Interviewer: The target is an EexN family lipoprotein from Enterobacterales: MKKSIYLISAVVLAISITACKEQKSEAWYKDHPTETYNTYSDCLKSGESSDNCEFSYRAAKMFARSDNPEISNKFTELFNKKDEIRKQLTN

The starting nanobody, numbered sequentially like the target, is: QVQLQESGGGSVQAGGSLRLSCVASGSISSFKLLDWYRQAPGKQRELVAGIDRGGDTVYGDFVKGRFTISRDNAKNTVYLQMDSLKPEDTAVYYCAALLDLRPGRYERYWGHGTQVTVSS

Predicted structure:
């Protein structure tokens, strides 16, 4: 009985580990502009609502304010696309 | 050209509060971003808070809920409410605005800054 309970618990933990997607922190995204752009761009297209989407969104807001105009312009354009999608949904 | 004028700076004891104002010469409803930055002597300028055209906000990590950005389009003004001030908040605070002239072309305008000094 105790042995069976441990085996069931081990299987549940293993399934949970193998089913979990790798999650990045907001701090990680703030150091990785390319991955932030790709992640958040995919979130906008899919409509996904996940921690990676929220954290990449928060980092993207910081990158839109970057001193590097190549980065800041790229993210500003991404937010223009977000605004267009939102307008279409509210019409 | 856009002109930005900060006010509300001054000296305050640690734990105190200040409210900064930034008045724009044009309608602030046309700016894509309205931000507050700060720069202490010998340090790089850093983002304090930002607000976009739709009202979404961002804060620097050091803010930790102590500051609040807001805007009043009728008064053409953006505000920074600063509470629980610490000596490390001592800096010149700058208002900045981003105008999107056309896709791919953005201009950033800066105010002259207002000094905030927090005594221990």
């Amino acid at each position: 009985m105790k042995k069976s309970i441990y085996l069931i618990s081990a299987v549940v933990l293993a399934i949970s580990i193998t089913a979990c997607k790798e999650q990045k922190s907001e701090a990680w995204y703030k150091d990785h502009p390319t991955e932030t752009y790709n992640t958040y761009s995919d979130c906008l297209k899919s409509g996904e609502s996940s921690d990676n989407c929220e954290f990449s969104y928060r980092a993207a807001k910081m990158f839109a304010r970057s001193d590097n105009p190549e980065i800041s312009n790229k993210f500003t354009e991404l937010f223009n696309k977000k605004d267009e999608i939102r307008k279409q949904l509210t019409n | 050209q856009v002109q930005l004028q900060e006010s509300g700076g001054g000296s305050v004891q640690a734990g105190g509060s200040l409210r900064l104002s930034c008045v724009a010469s044009g309608s602030i409803s046309s700016f894509k971003l309205l931000d507050w930055y700060r720069q202490a002597p010998g340090k790089q300028r850093e983002l304090v808070a930002g607000i976009d055209r739709g009202g979404d906000t961002v804060y620097g990590d050091f803010v930790k809920g102590r500051f609040t950005i807001s805007r009043d389009n009728a008064k053409n003004t953006v505000y920074l409410q600063m509470d629980s001030l610490k000596p490390e908040d001592t800096a010149v605070y700058y208002c900045a605005a981003l105008l999107d002239l056309r896709p791919g072309r953005y201009e950033r305008y800066w105010g002259h800054g207002t000094q905030v000094t927090v005594s221990s």

Designer: All structures and binding effects here are computed predictions, and none has been tested experimentally.

Interviewer: What does G54W/L98T do to the nanobody?

Designer: G54, in CDR2, has no steady target contact, and L98, in CDR3, only grazes the target's T76. With both mutations, predicted affinity rises, and this mutant becomes the current lead. W54 hydrogen-bonds to the target's D83 and lies against D83, R86 and K87, while T98 makes no lasting contact. The binder's D56 also switches its salt bridge from target K61 to K82. The large ring probably helps by covering more helix surface, though the two mutations are not separated.

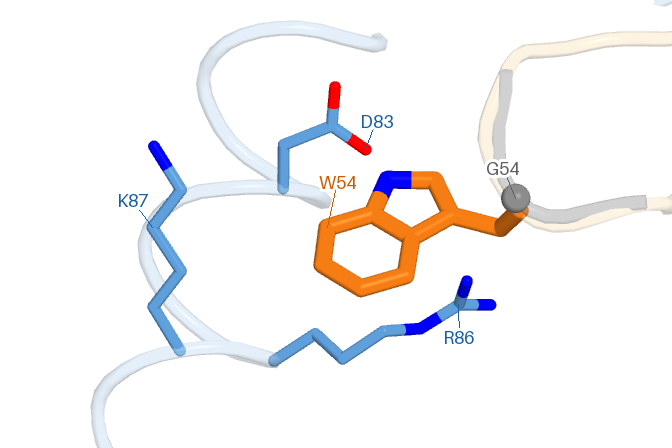
G54W is shown with the old residue in gray, the new one in orange and target residues D83, R86 and K87 in blue. Dashes in these pictures mark polar contacts in a single prediction; the discussion ignores those that don't recur across predictions.

Interviewer: What about K32N, in CDR1?

Designer: In the current lead, K32 hydrogen-bonds to the target's N80. The modelled interaction gets weaker with asparagine. N32 keeps that bond and touches target T76, but the binder's W54 loses its packing against target R86 and K87. The shorter side chain may shift how the neighboring loop sits.

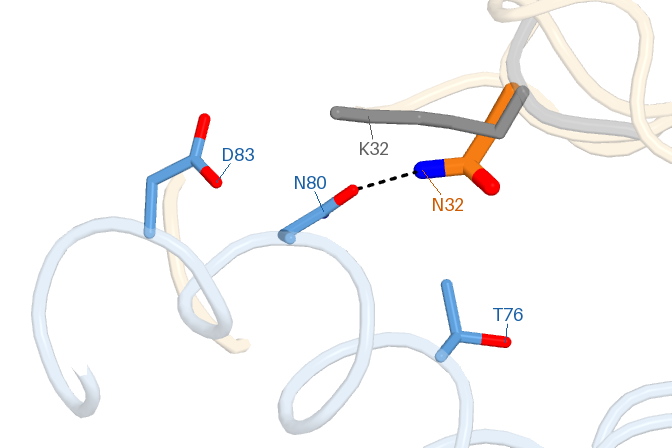
K32N is shown with target residues T76, N80 and D83.

Interviewer: And K32Q/Y106P?

Designer: K32 bonds to target N80, while Y106, in CDR3, rests against target N73, T76 and E77 and hydrogen-bonds to E77 and N80. The pair is predicted to be deleterious. Q32 bonds to target D83 instead, and P106 keeps only the N73 and T76 contacts. Losing both bonds to N80 is a plausible cause, but either mutation could be responsible.

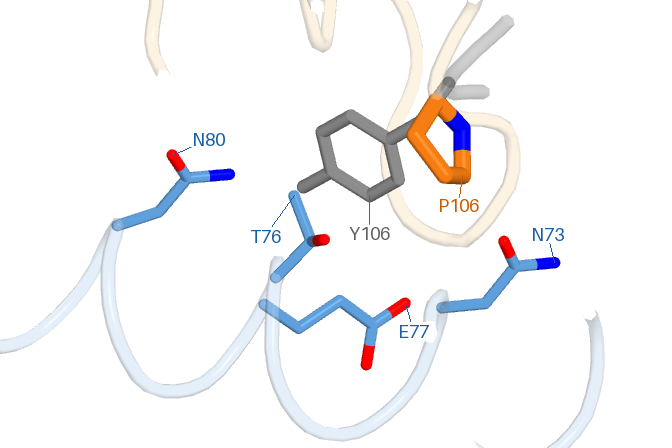
Y106P is shown with target residues N73, T76, E77 and N80.

Interviewer: How does D35W/W54E/V58F fare?

Designer: D35, in CDR1, forms a salt bridge with the target's R65. W54 covers target D83, R86 and K87, and V58, in CDR2, fits against target K61, M62 and R65. Predicted affinity falls sharply, and no reliable binding arrangement emerges. Two bulky rings may crowd R65 just as the tryptophan's packing at 54 is removed.

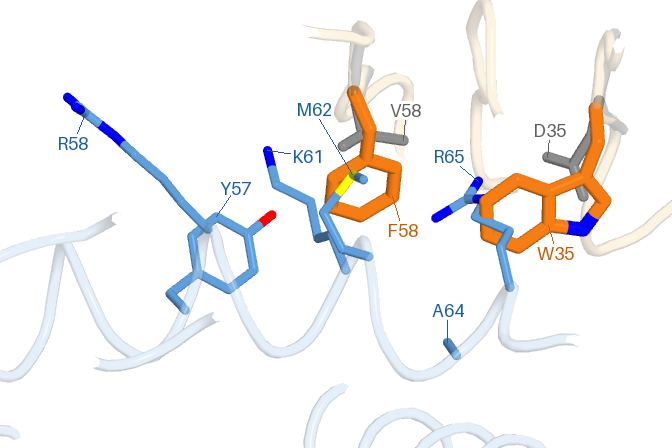
V58F and D35W are overlaid on the current lead's pose, with target residues Y57, R58, K61, M62, A64 and R65.

Interviewer: What happens with W54K alone?

Designer: This replaces the ring lying across target D83, R86 and K87, and the modelled interaction weakens. K54 puts a positive charge near the target's R86, and the binder's D56 trades its salt bridges with target K82 and R86 for one with K61. Lost packing and charge repulsion probably both contribute.

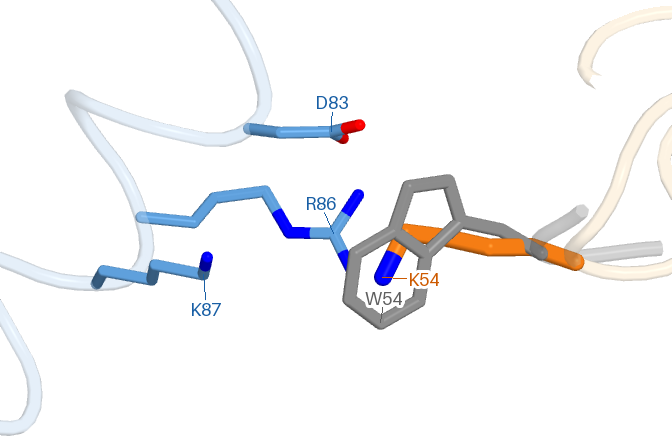
W54K is shown with target residues D83, R86 and K87.

Interviewer: What about two serines, D35S/D52S?

Designer: D35 pairs with the target's R65, which D52, in CDR2, only brushes. The mutant is predicted to be strongly deleterious, and its position on the target is uncertain. Serine may be too short to engage R65 from position 35, although the loss of D52 could matter too.

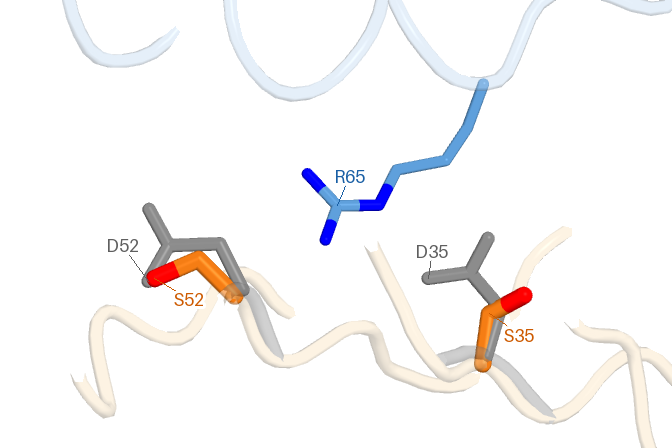
D35S and D52S are overlaid on the current lead's pose, with target residue R65.

Interviewer: And R53Y, in CDR2?

Designer: R53 sits near the target's K87, another positive charge. Predicted affinity falls with tyrosine. Y53 finds no steady partner, the binder's Y106 loses packing against target E77, and its R108 loses a hydrogen bond to the backbone of target S66. Removing a like-charge pair is apparently not enough, and the local contacts don't explain the decline.

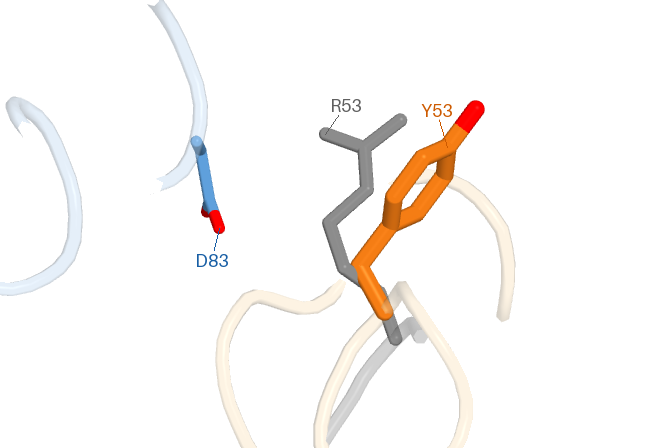
R53Y is shown with target residue D83.

Interviewer: What does Y59R do?

Designer: Y59, also in CDR2, has only a glancing contact with target M62. The modelled interaction gets weaker. R59 makes no steady contact, and several distant ones disappear, including the salt bridge from binder R45 to target D67. The effect may be indirect, with tyrosine supporting the nanobody's own structure.

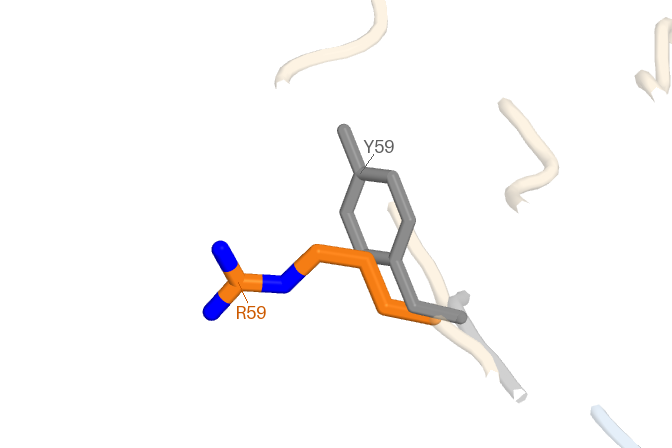
Y59R is shown with no target residue near enough to draw.

Interviewer: And its neighbor, with V58P?

Designer: V58 nestles against target K61, M62 and R65. Proline brings a large fall in predicted affinity, leaving no dependable model of the complex. It lacks a backbone NH and restricts the chain's shape, so it may distort the strand that meets this helix.

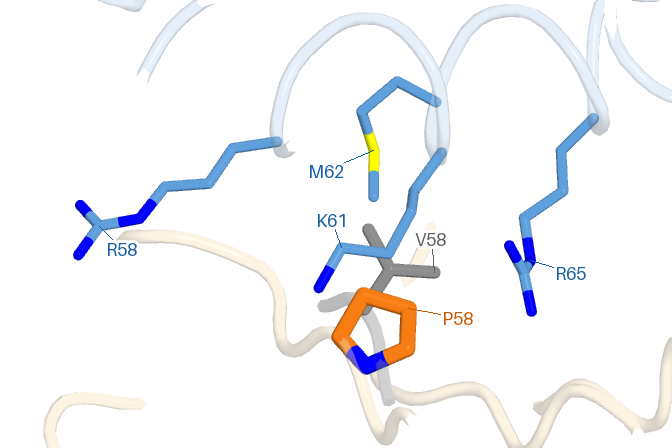
V58P is shown with target residues R58, K61, M62 and R65.

Interviewer: How about L34D/T57D/Y106V?

Designer: L34, in CDR1, has no steady target contact. T57, in CDR2, makes a backbone hydrogen bond with target K61, and Y106 engages target N73, T76, E77 and N80. The modelled interaction gets much weaker. D57 keeps the backbone bond, D34 stays out of contact, and V106 reaches only T76. Besides that lost surface, a charge at 34, which probably faces the nanobody's core, could unsettle the fold.

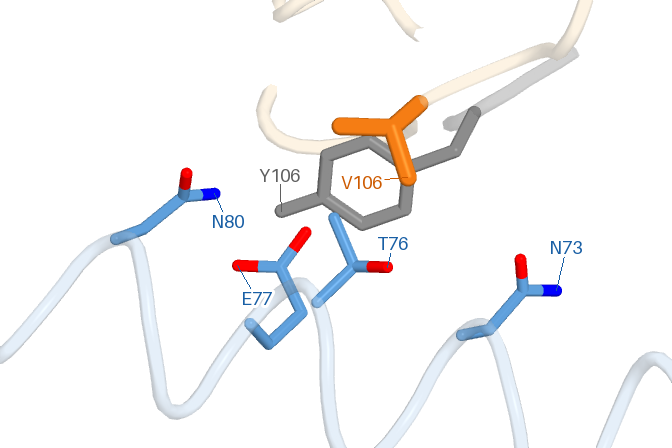
Y106V is shown with target residues N73, T76, E77 and N80.

Interviewer: What happens with L33D?

Designer: L33, in CDR1, leans on the target's A64 and R65. Aspartate is predicted to be deleterious. It gains a salt bridge with R65 but gives up the packing, and the binder's R108 loses contacts with target R65 and S66. Nonpolar coverage seems to matter more here than another charge pair.

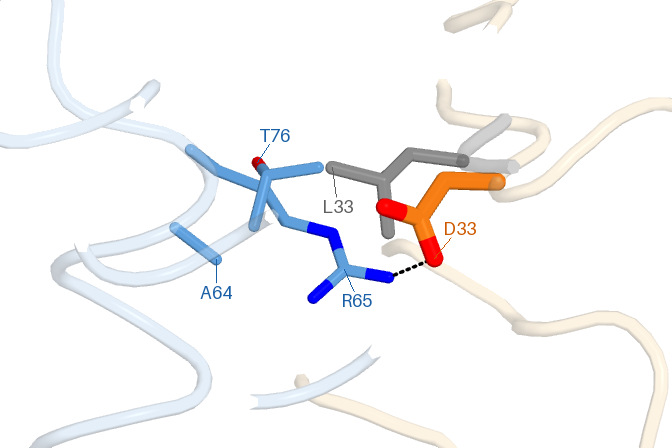
L33D is shown with target residues A64, R65 and T76.

Interviewer: And with L33F?

Designer: The starting point is the same leucine against target A64 and R65. The modelled interaction gets stronger, so L33F joins the current lead. F33 keeps both contacts and reaches target T76, although binder R108 loses a bond to the backbone of target A64. The larger ring likely fills space between two target helices.

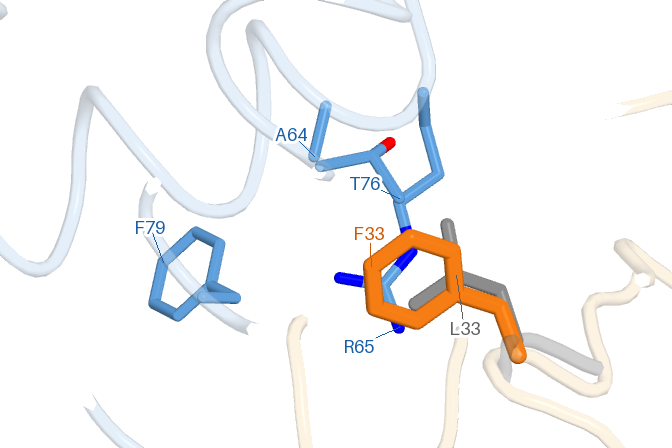
L33F is shown with target residues A64, R65, T76 and F79.

Interviewer: What does K32L/F33P/G50S do?

Designer: K32 now touches target T76 and bonds to N80, F33 spans target A64, R65 and T76, and G50, in CDR2, skims R65. Predicted affinity drops steeply, and the mutant cannot be placed with confidence. Leucine cannot make lysine's side-chain hydrogen bond, and proline removes the aromatic ring and may bend CDR1, but the individual costs are unknown.

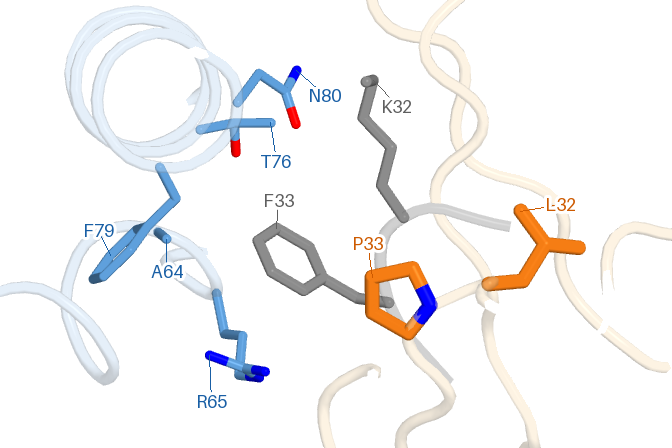
F33P and K32L are shown with target residues A64, R65, T76, F79 and N80.

Interviewer: How does W54Y/Y106F compare?

Designer: Both original rings combine packing with hydrogen bonds, W54 bonding to target D83 and Y106 to target E77 and N80. The pair is predicted to be about neutral, and the current lead stays. Those bonds vanish, but Y54 still lies against target D83 and R86, and F106 against N73, T76, E77 and N80. Aromatic packing may be what counts most, though opposing effects could also cancel.

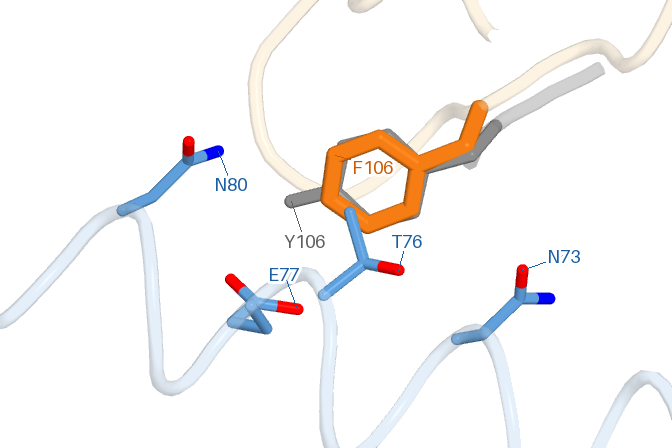
Y106F is shown with target residues N73, T76, E77 and N80.

Interviewer: And D35N/R53S/P103G?

Designer: D35 has its salt bridge with target R65, R53 is near target K87, and P103, in CDR3, has no steady contact. The combination is predicted to be beneficial, and all three mutations enter the current lead. N35 still lies against R65 and hydrogen-bonds to it, so a negative charge there seems dispensable. S53 and G103 make no lasting contact. Reduced repulsion or a more flexible CDR3 might help, but no single mutation can take the credit.

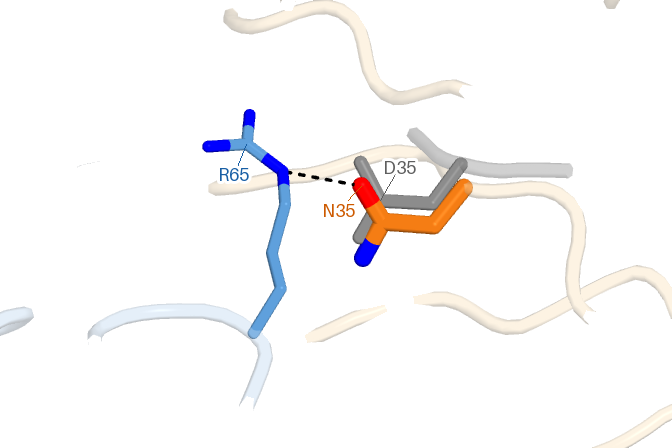
D35N is shown with target residue R65.

Interviewer: What about K32A in this background?

Designer: Here K32 runs along target T76 and F79, hydrogen-bonds to N80 and forms a salt bridge with D83. With alanine, the modelled interaction is far weaker. A32 holds none of those contacts, which suggests that both lysine's long hydrocarbon stem and its charged tip are useful.

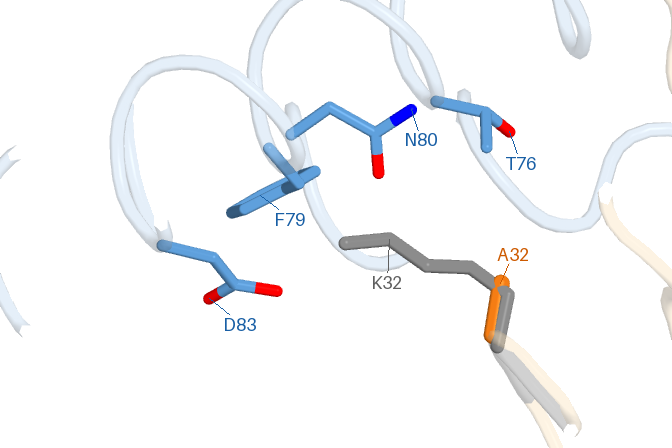
K32A is shown with target residues T76, F79, N80 and D83.

Interviewer: What does R108E do?

Designer: R108, in CDR3, hydrogen-bonds to the backbone of target R65 and S66 and forms a salt bridge with D67. Reversing its charge is predicted to be highly deleterious. E108 has no steady contact, probably because glutamate cannot donate hydrogen bonds to backbone carbonyls and is repelled by D67.

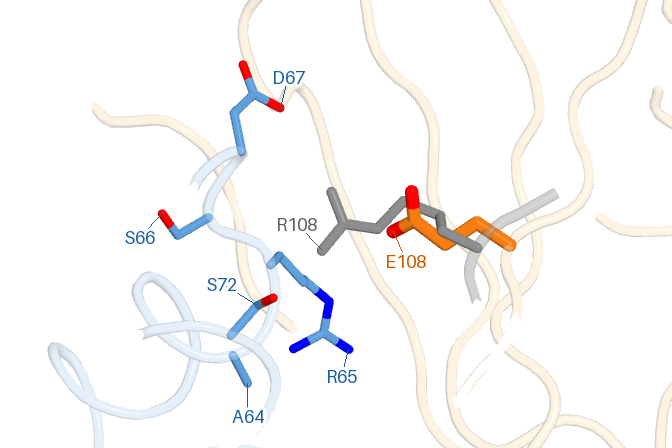
R108E is shown with target residues A64, R65, S66, D67 and S72.

Interviewer: And D52P/Y59V?

Designer: Both residues touch the target only lightly, D52 at R65 and R86, and Y59 at M62. Predicted affinity falls a long way, with no trustworthy pose to inspect. Such light contacts don't explain the size of the loss, but a change in the shape of CDR2 might.

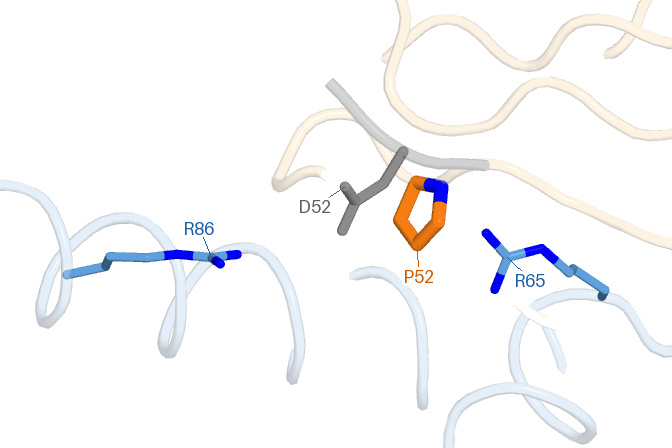
D52P is overlaid on the current lead's pose, with target residues R65 and R86.

Interviewer: How does K32S fare?

Designer: It replaces the lysine that engages target T76, F79, N80 and D83, and the modelled interaction weakens greatly. S32 merely grazes T76. Serine is polar, but it appears too short to reach lysine's partners.

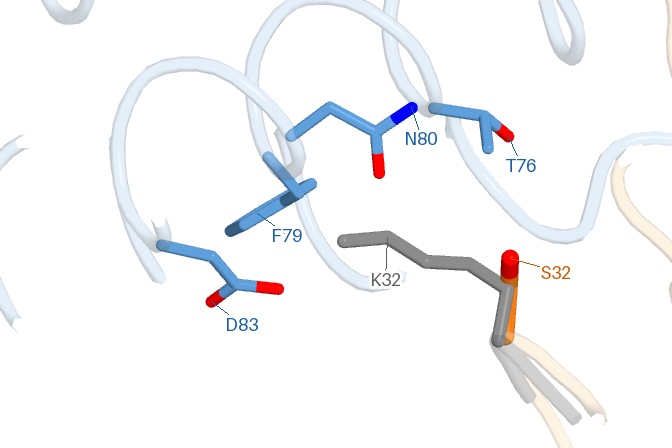
K32S is shown with target residues T76, F79, N80 and D83.

Interviewer: Which design comes out best overall?

Designer: The current lead, carrying L33F/D35N/R53S/G54W/L98T/P103G. Its predicted affinity is far above the starting nanobody's, and its interface is modelled with confidence.

Its sequence is: QVQLQESGGGSVQAGGSLRLSCVASGSISSFKFLNWYRQAPGKQRELVAGIDSWGDTVYGDFVKGRFTISRDNAKNTVYLQMDSLKPEDTAVYYCAATLDLRGGRYERYWGHGTQVTVSS

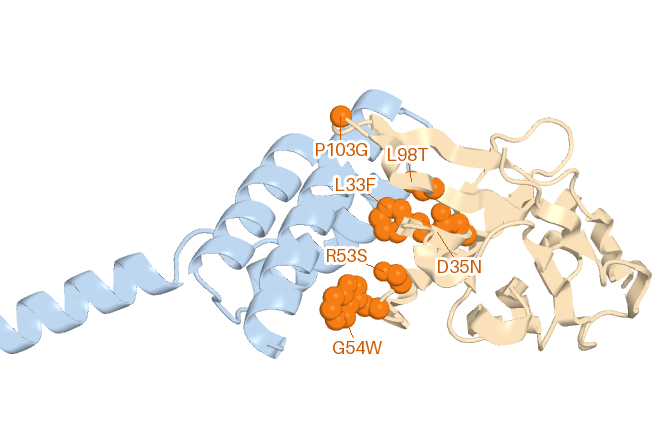
The whole final complex is shown with the target in pale blue, the binder in pale orange and the side chains that differ from the start as orange spheres.

Interviewer: What does this target want from a binder?

Designer: The predictions favor surrounding the target's R65 with nonpolar side chains, here the binder's F33, L47 and V58, plus a compact polar partner at 35, either asparagine or aspartate. At binder position 33, phenylalanine does better than leucine, and leucine better than aspartate.

They also favor two long, positive binder side chains: K32, reaching target N80 and D83, and R108, holding the target's backbone at R65 and S66 and pairing with D67. Aromatic rings suit binder position 54, over target D83 and R86, and position 106, over target N73 and T76. Their hydrogen bonds appear less important than their packing.

The models argue against shortening the binder's K32, reversing the charge at 108 or placing lysine at 54. Every mutant that introduces a proline or replaces Y59 also has lower predicted affinity, although most carry other mutations, so even a residue with little target contact may not be free to change.